How does a small helical protein grip a surface where positive charges surround a nonpolar patch? Arginines offer salt bridges, but these compete with water, while nonpolar side chains reward a close fit. The site on our target, a bacterial maturase, presents both kinds of chemistry to a 74-residue minibinder. All structures and outcomes here are computed predictions, and none comes from an assay.

Target sequence: MRWSDKAFAEFKRRVRKLTGRSWGVSMEYRFEKLAEYLRGWVGYFGISEYYRPIPEIDHWLRRRVRMCYLKRWRWCRTKVRELVKLGTNLRLAISIGLSRKGPYRLAKTLATQSGMTNKWLKDQGLLSVKELWVNIHYPATAR

Starting binder: QDFEETFNVFKEEFEKKFEEIAEDEDEEDKEEDLKFLEELKKDFAEMMGEEFGPEEAEEFKEMYERLLRKYRAR

Predicted complex (target, then binder):
Amino acid sequence: MRWSDKAFAEFKRRVRKLTGRSWGVSMEYRFEKLAEYLRGWVGYFGISEYYRPIPEIDHWLRRRVRMCYLKRWRWCRTKVRELVKLGTNLRLAISIGLSRKGPYRLAKTLATQSGMTNKWLKDQGLLSVKELWVNIHYPATAR
Amino acid sequence: QDFEETFNVFKEEFEKKFEEIAEDEDEEDKEEDLKFLEELKKDFAEMMGEEFGPEEAEEFKEMYERLLRKYRAR
């Protein structure tokens, strides 16, 4: 990690707040607020190449967002239906529906990730910390 | 691949769950797990009715009841 421990701890605190499963906003509004924070944070701490983000930041961010979707799908049948629609294998999707695990544990599973892919999350409006940083340092050629 | 595949996957996964419950030594956990499975049966029976029709929903419920009876006979 290139960022100070204190700066990274604050980043995680704010992202947890914006991806809290008890925060009852639309995903569209959540992505809007995440975008505002992520742009501001990368714009402040990401100006120097010294503060290059590591891949684990985006991995963790995506897991938080996947958790939000799983929490919003209240019924087990909804989880199965939505994951199959997104391309998850039927047996894997049904295993999610039968699981007693909470949404944060489910968000890490192959079943969830095979449906809610990195591309799909991007298409829904989730920004990448890495892409934001690359845009600052390598505009025009990074796109 | 629609009804028959979906039905068989549910049957296999519920069979696994009943076997797991039967092997559990904690009677309180078993009771809670069985209550959870009953809720899932109701929820997935509704899904089967919505996706395939009322006859398919009844076949699903009958499959669950057969698995439950097999579990209770142990």
């Amino acid at each position: 990690m290139r960022w100070s421990d204190k700066a990274f701890a604050e980043f995680k605190r704010r992202v947890r707040k914006l991806t809290g499963r008890s925060w009852g906003v639309s995903m569209e509004y959540r992505f809007e607020k995440l975008a505002e924070y992520l742009r501001g944070w990368v714009g402040y701490f990401g100006i120097s190449e010294y503060y290059r983000p590591i891949p684990e930041i985006d991995h963790w961010l995506r897991r938080r967002v996947r958790m939000c979707y799983l929490k919003r799908w209240r019924w087990c049948r909804t989880k199965v239906r939505e994951l199959v629609k997104l391309g998850t294998n039927l047996r894997l999707a049904i295993s999610i529906g039968l699981s007693r695990k909470g949404p944060y544990r489910l968000a890490k599973t192959l079943a969830t990730q095979s449906g809610m892919t990195n591309k799909w999350l991007k298409d829904q409006g989730l920004l990448s910390v890495k892409e934001l940083w690359v845009n600052i340092h390598y505009p025009a050629t990074a796109r | 691949q629609d009804f028959e595949e979906t039905f068989n996957v549910f049957k296999e996964e519920f069979e696994k769950k009943f076997e797991e419950i039967a092997e559990d030594e904690d009677e309180e956990d078993k009771e809670e797990d069985l209550k959870f499975l009953e809720e899932l049966k109701k929820d997935f029976a509704e899904m089967m009715g919505e996706e395939f029709g009322p006859e398919e929903a009844e076949e699903f419920k009958e499959m669950y009841e057969r698995l439950l009876r097999k579990y209770r006979a142990r």

The binder's first helix lies against target Leu90, Arg91, Ile94 and Leu98. Its second runs from target Arg100, past Leu98 and Cys76, to Arg77 and Arg81. Every replacement is made in the binder, and each step is compared with the current lead, initially the starting design.

We begin with p.Glu13Asp in the first helix, where the glutamate forms a salt bridge with target Arg91 and rests against Ile94 and Leu98. Predicted affinity falls, and no reliable binding arrangement emerges. Aspartate keeps the charge but is one carbon shorter, so reach may matter here.

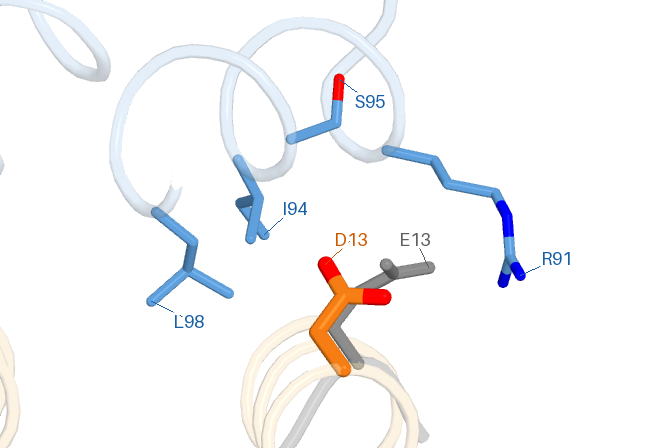
The p.Glu13Asp replacement near target Arg91, Ile94 and Leu98, with the old side chain gray, the new one orange and target residues blue. These views use one predicted model apiece and draw its polar contacts as dashes; only those that persist from model to model count as bonds in the text.

Next door, p.Glu12Met replaces another salt-bridge partner of target Arg91. The variant comes out behind in the prediction and cannot be placed with confidence. Methionine is long but neutral, which suggests that this position contributes through its charge.

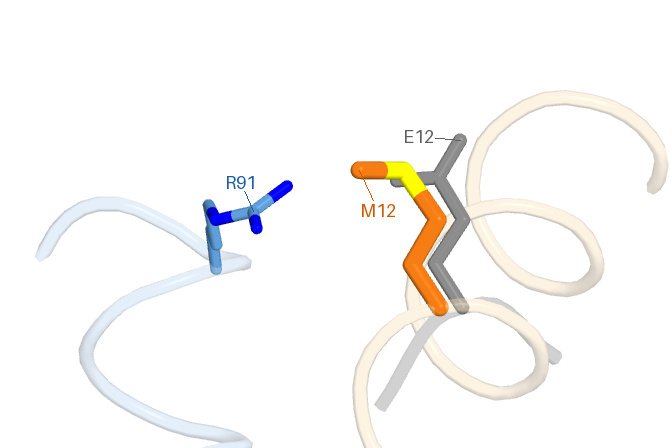
Position 12 in p.Glu12Met, beside target Arg91.

The step p.Lys17Val+p.Leu40Ile+p.Glu46Trp spans both helices. Binder Lys17 touches target Leu98, Leu40 touches Cys76 and Leu98, and Glu46 pairs with Arg77. The combination is predicted to destabilize the complex, leaving its geometry uncertain. Valine and isoleucine branch close to the backbone and may suit these helices less well, but no single replacement can be blamed.

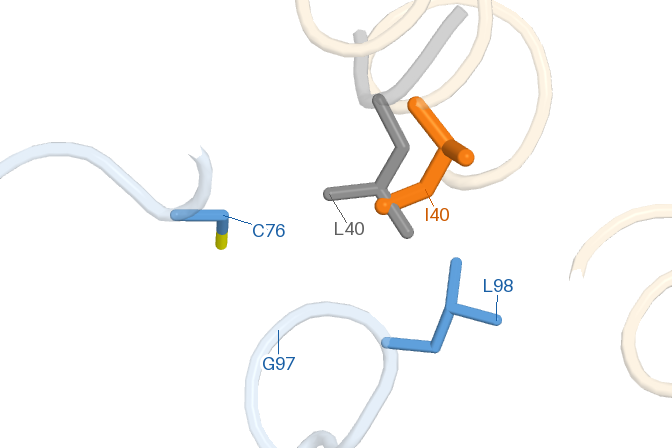
The p.Leu40Ile replacement near target Cys76 and Leu98, with the variant overlaid on the earlier pose.

Consider p.Lys16Leu+p.Asp43His+p.Glu50Tyr. Binder Lys16 sits near the like-charged target Arg91, Asp43 engages Arg77 through packing, a salt bridge and a backbone hydrogen bond, and Glu50 pairs with Arg81. Predicted affinity drops, with no dependable pose. Any relief from removing the lysine may be outweighed by losing the acids.

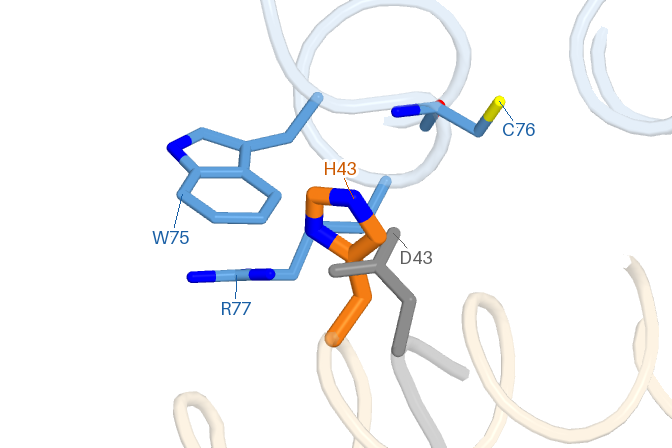
The p.Asp43His replacement beside target Trp75, Cys76 and Arg77, superimposed on the earlier pose.

In p.Glu13Leu+p.Phe36Leu+p.Glu50Pro, the binder's glutamates are partners of target Arg91 and Arg81, while Phe36 lies against Leu98, Ser99 and Arg100. This variant falls behind in the prediction, and its placement is unresolved. Lost charges, a smaller nonpolar surface and a proline within a helix are all plausible causes.

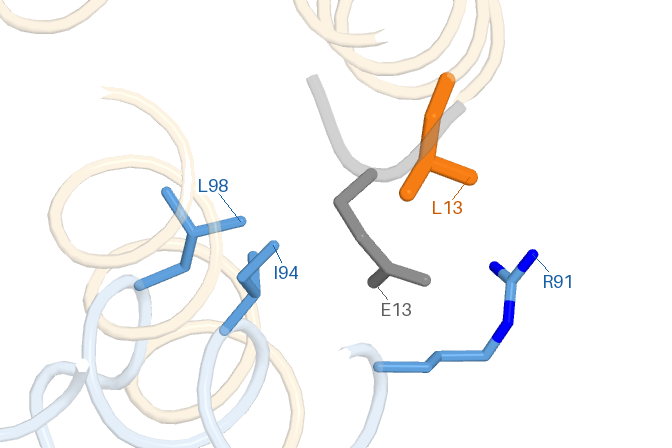
The p.Glu13Leu replacement near target Arg91, Ile94 and Leu98, laid over the earlier pose.

Now take p.Leu40Gln alone, at the second-helix leucine that contacts target Cys76 and Leu98. It is predicted to stabilize the complex greatly and becomes the current lead. Glutamine keeps both neighbors, and binder Asp43 gains contact with Cys76. Meanwhile binder Glu13 and Lys17 leave Leu98, and Phe44 leaves Gly97. A flexible side chain with a polar tip may let the helix settle differently, though these contacts do not explain so large a gain.

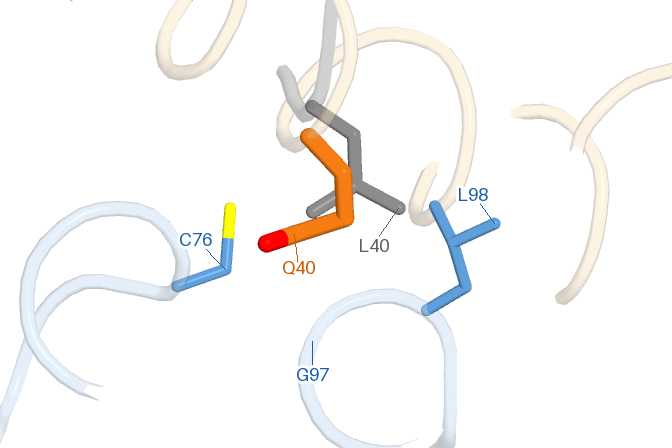
Position 40 in p.Leu40Gln, with target Cys76, Gly97 and Leu98.

With Gln40 carried forward, p.Phe10Met alters a first-helix ring that rests on target Ile94. Predicted affinity declines. Methionine still reaches Ile94, and binder Lys17 regains Leu98, but Phe44 loses Arg77. The rigid ring may support the arrangement of the helices better than a flexible chain does.

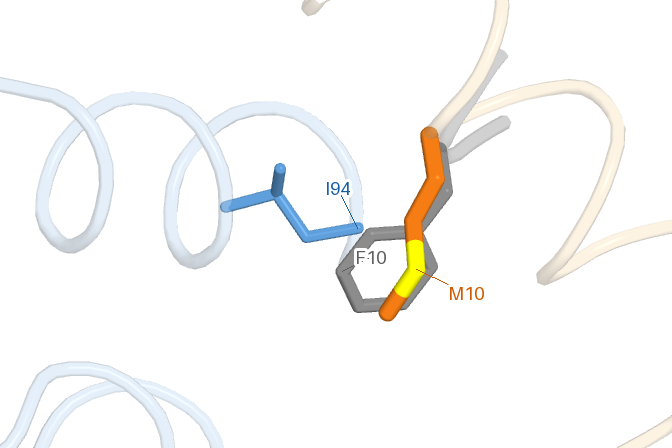
The p.Phe10Met replacement against target Ile94.

One turn along, p.Phe14Tyr adds a hydroxyl to the ring touching target Leu98. The prediction puts it behind the current lead. The Leu98 contact survives and binder Phe44 picks up Gly97, so the contacts offer no clear explanation. Perhaps the hydroxyl is poorly accommodated in nonpolar surroundings.

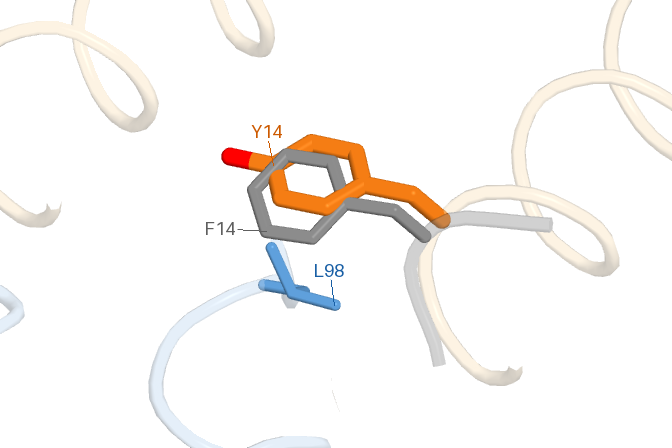
The p.Phe14Tyr replacement against target Leu98.

Binder Val9 nestles among target Leu90, Arg91 and Ile94, and p.Val9Gln makes it longer and polar. The replacement is predicted to destabilize the complex. Glutamine retains Leu90 and Arg91 but loses Ile94, suggesting that compact, nonpolar valine fits this spot better.

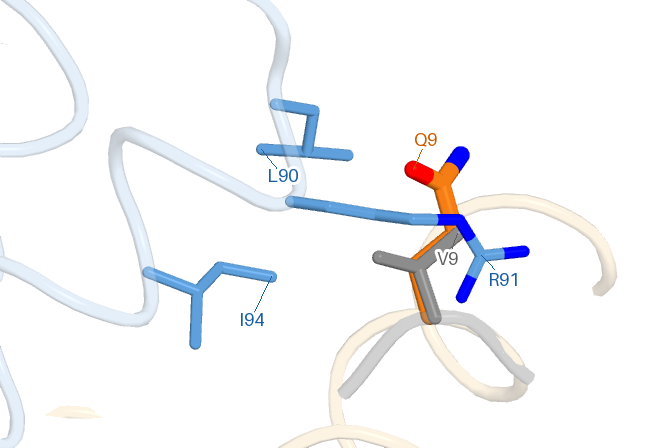
Position 9 in p.Val9Gln, among target Leu90, Arg91 and Ile94.

The step p.Val9Ile+p.Glu13Tyr+p.Asp43Glu enlarges that valine, the binder glutamate touching target Arg91 and Ile94, and Asp43. In the current lead, this aspartate packs against target Trp75, Cys76 and Arg77, hydrogen-bonds to the backbone of the latter two, and pairs with Arg77's charge. Predicted affinity falls sharply, and no trustworthy pose remains. Crowding or the lost charge at position 13 could be responsible, but the effects cannot be separated.

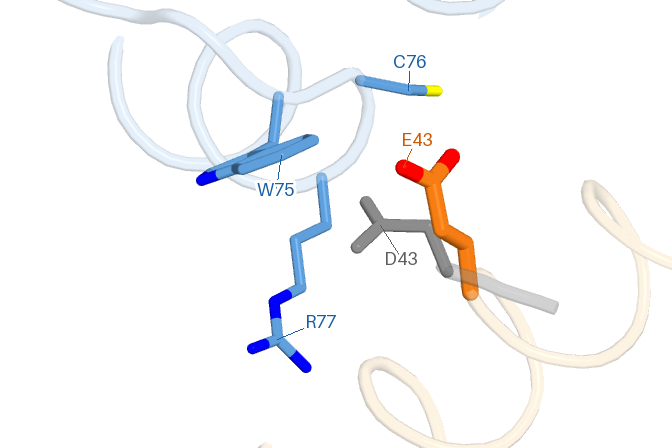
The p.Asp43Glu replacement beside target Trp75, Cys76 and Arg77.

Further along the second helix, p.Glu50Asp shortens a salt-bridge partner of target Arg81. It comes out far behind in the prediction. Aspartate makes no lasting contact with the target, so the charge apparently needs glutamate's length to reach the arginine.

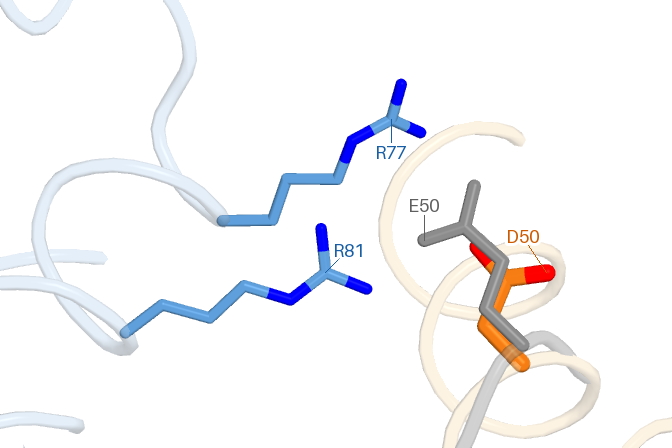
The p.Glu50Asp replacement near target Arg77 and Arg81.

At the same position, p.Glu50Lys reverses the charge facing target Arg81. This is predicted to destabilize the complex severely. Lysine also finds no steady partner. Taken with the aspartate result, this suggests that length and negative charge are both needed.

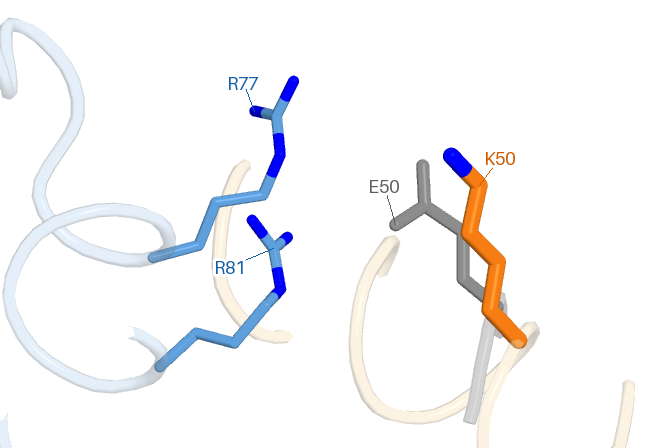
The p.Glu50Lys replacement near target Arg77 and Arg81.

With p.Asp43Leu we exchange the binder acid seated against target Trp75, Cys76 and Arg77 for a hydrocarbon of similar shape. Predicted affinity drops steeply, and the binder has no well-defined placement. Leucine can form neither the backbone hydrogen bonds nor the salt bridge, so shape alone seems insufficient.

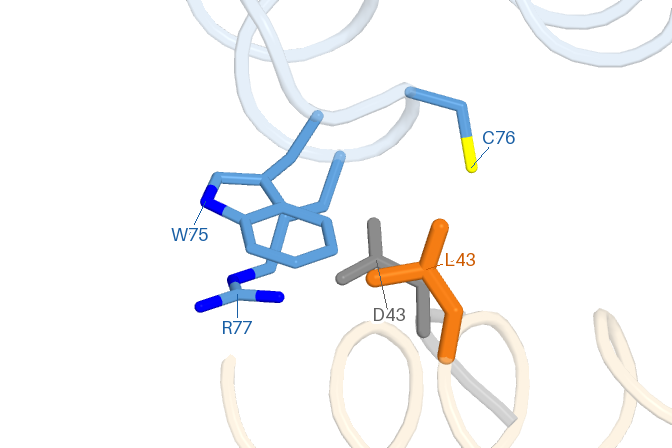
The p.Asp43Leu replacement by target Trp75, Cys76 and Arg77, overlaid on the earlier pose.

Next comes p.Gln1His+p.Glu12Lys+p.Glu13Arg. The binder's terminal Gln1 only grazes target Leu90, whereas both glutamates pair with Arg91. The variant lands far behind in the prediction, without a credible pose. Repulsion from Arg91 is a likely reason, consistent with the earlier single replacements at 12 and 13, although this step isolates nothing.

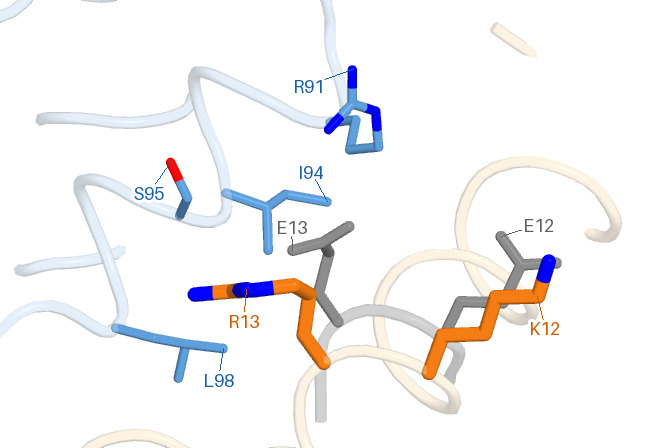
The p.Glu12Lys and p.Glu13Arg replacements near target Arg91, Ile94 and Leu98.

In the second helix, p.Glu32Trp replaces a residue that just brushes target Arg100. Predicted affinity decreases. Tryptophan makes only the same glancing contact, so its large ring may remain exposed with little in return.

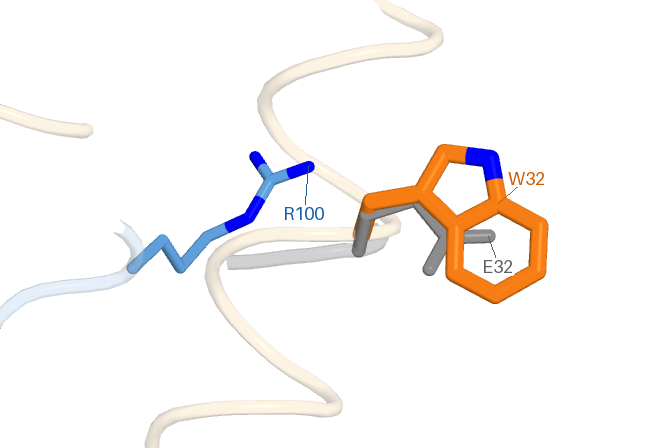
Position 32 in p.Glu32Trp, near target Arg100.

The replacement p.Glu46Ile takes a salt-bridge partner away from target Arg77. It comes out ahead in the prediction and becomes the current lead. Isoleucine packs against that arginine instead. Arginine has a hydrocarbon stretch as well as a charged tip, and with binder Asp43 already supplying a countercharge, packing may be worth more here than another acid.

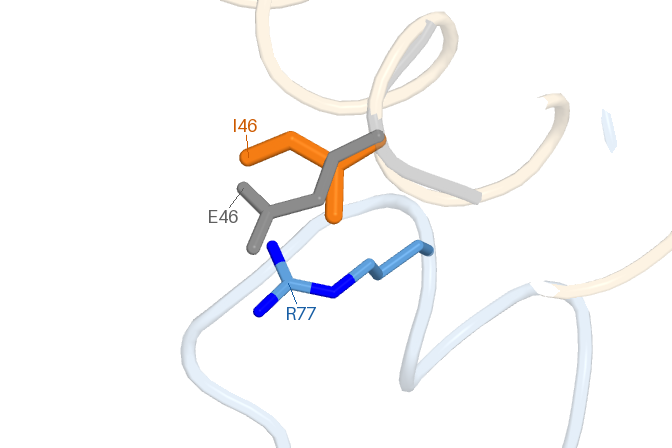
The p.Glu46Ile replacement against target Arg77.

On this background we make p.Glu32Arg+p.Glu51Asp+p.Glu56Gln. In the current lead, binder Glu32 forms a salt bridge with target Arg100, Glu51 pairs with Arg81, and Glu56, in the third helix, has no persistent target contact. The set is predicted to stabilize the complex and is carried forward. Asp51 keeps its salt bridge, Gln56 stays off the target, and Arg32 puts a like charge near Arg100. These contacts do not account for the gain, and no one replacement earns the credit.

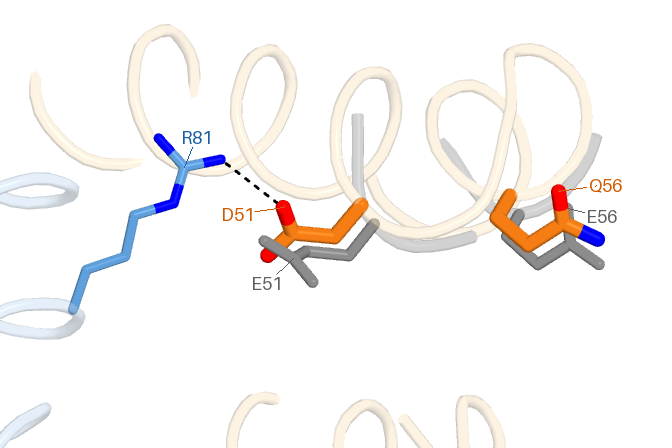
The p.Glu51Asp and p.Glu56Gln replacements, shown with target Arg81.

Returning to position 46, p.Ile46Arg replaces the isoleucine lying on target Arg77. Predicted affinity is essentially unchanged, so the current lead keeps isoleucine. The new arginine also packs against Arg77 despite their like charges, supporting the inference that packing matters more than charge here.

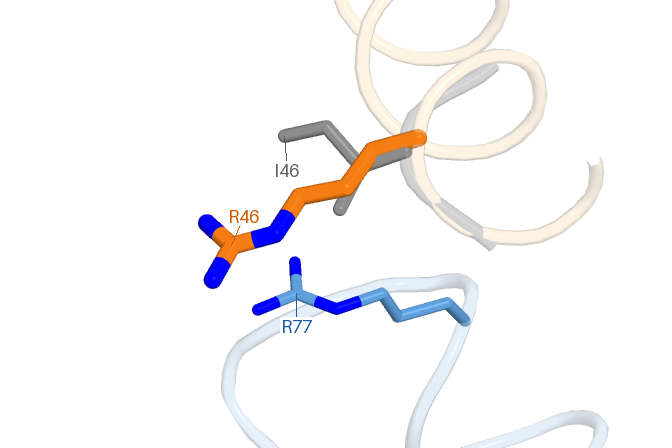
The p.Ile46Arg replacement beside target Arg77.

The replacement p.Val9Asn puts a short amide where binder valine meets target Leu90, Arg91 and Ile94. Predicted affinity falls a long way. Asparagine scarcely reaches Leu90, and binder Glu12 and Glu13 lose their salt bridges to Arg91, from which Lys16 also withdraws. New contacts arise from binder Phe10 to Leu90, Phe14 to Ile94 and Leu37 to Leu98. The binder appears to shift, suggesting that valine helps hold the first helix in register.

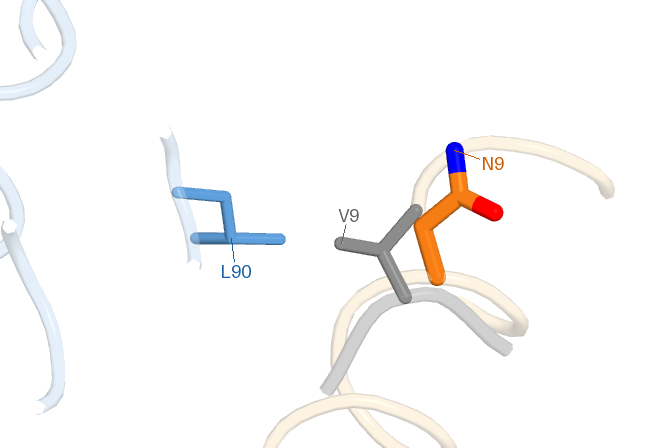
The p.Val9Asn replacement near target Leu90, with the previous binder overlaid on the new pose.

The best design overall carries p.Glu32Arg+p.Leu40Gln+p.Glu46Ile+p.Glu51Asp+p.Glu56Gln. It comes out far ahead of the start in the prediction, with a confidently modelled interface.

Final binder: QDFEETFNVFKEEFEKKFEEIAEDEDEEDKERDLKFLEEQKKDFAIMMGEDFGPEQAEEFKEMYERLLRKYRAR

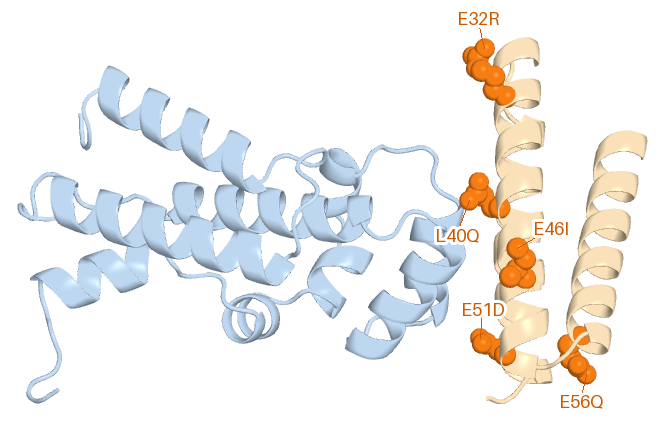
The whole final complex, with the target pale blue, the binder pale orange and side chains that differ from the start as orange spheres.

What does this target want? Across its nonpolar patch, the predictions favor compact Val9 on the binder against target Leu90 and Ile94, with Phe10 on Ile94 and Phe14 on Leu98. Binder Phe36 and Phe44 also cover Leu98, though neither is varied alone. At position 40, beside target Cys76 and Leu98, glutamine is strongly preferred to leucine.

Around the patch, the predictions favor precisely placed acids on the binder: Glu12 and Glu13 for target Arg91, Asp43 for Arg77 and the adjoining backbone, and Glu50 for Arg81. Binder Asp51 also pairs with Arg81, and Asp29 and Asp33 with Arg100, but their individual worth is untested. Position 46 does better with a side chain that packs along Arg77 than with glutamate.

The predictions argue against shortening the acids at 13 or 50, removing or reversing the negative charge at 12, 13, 43 or 50, placing an amide at 9, and adding tryptophan at the peripheral position 32. Even conservative changes to the rings at 10 and 14 carry a predicted cost.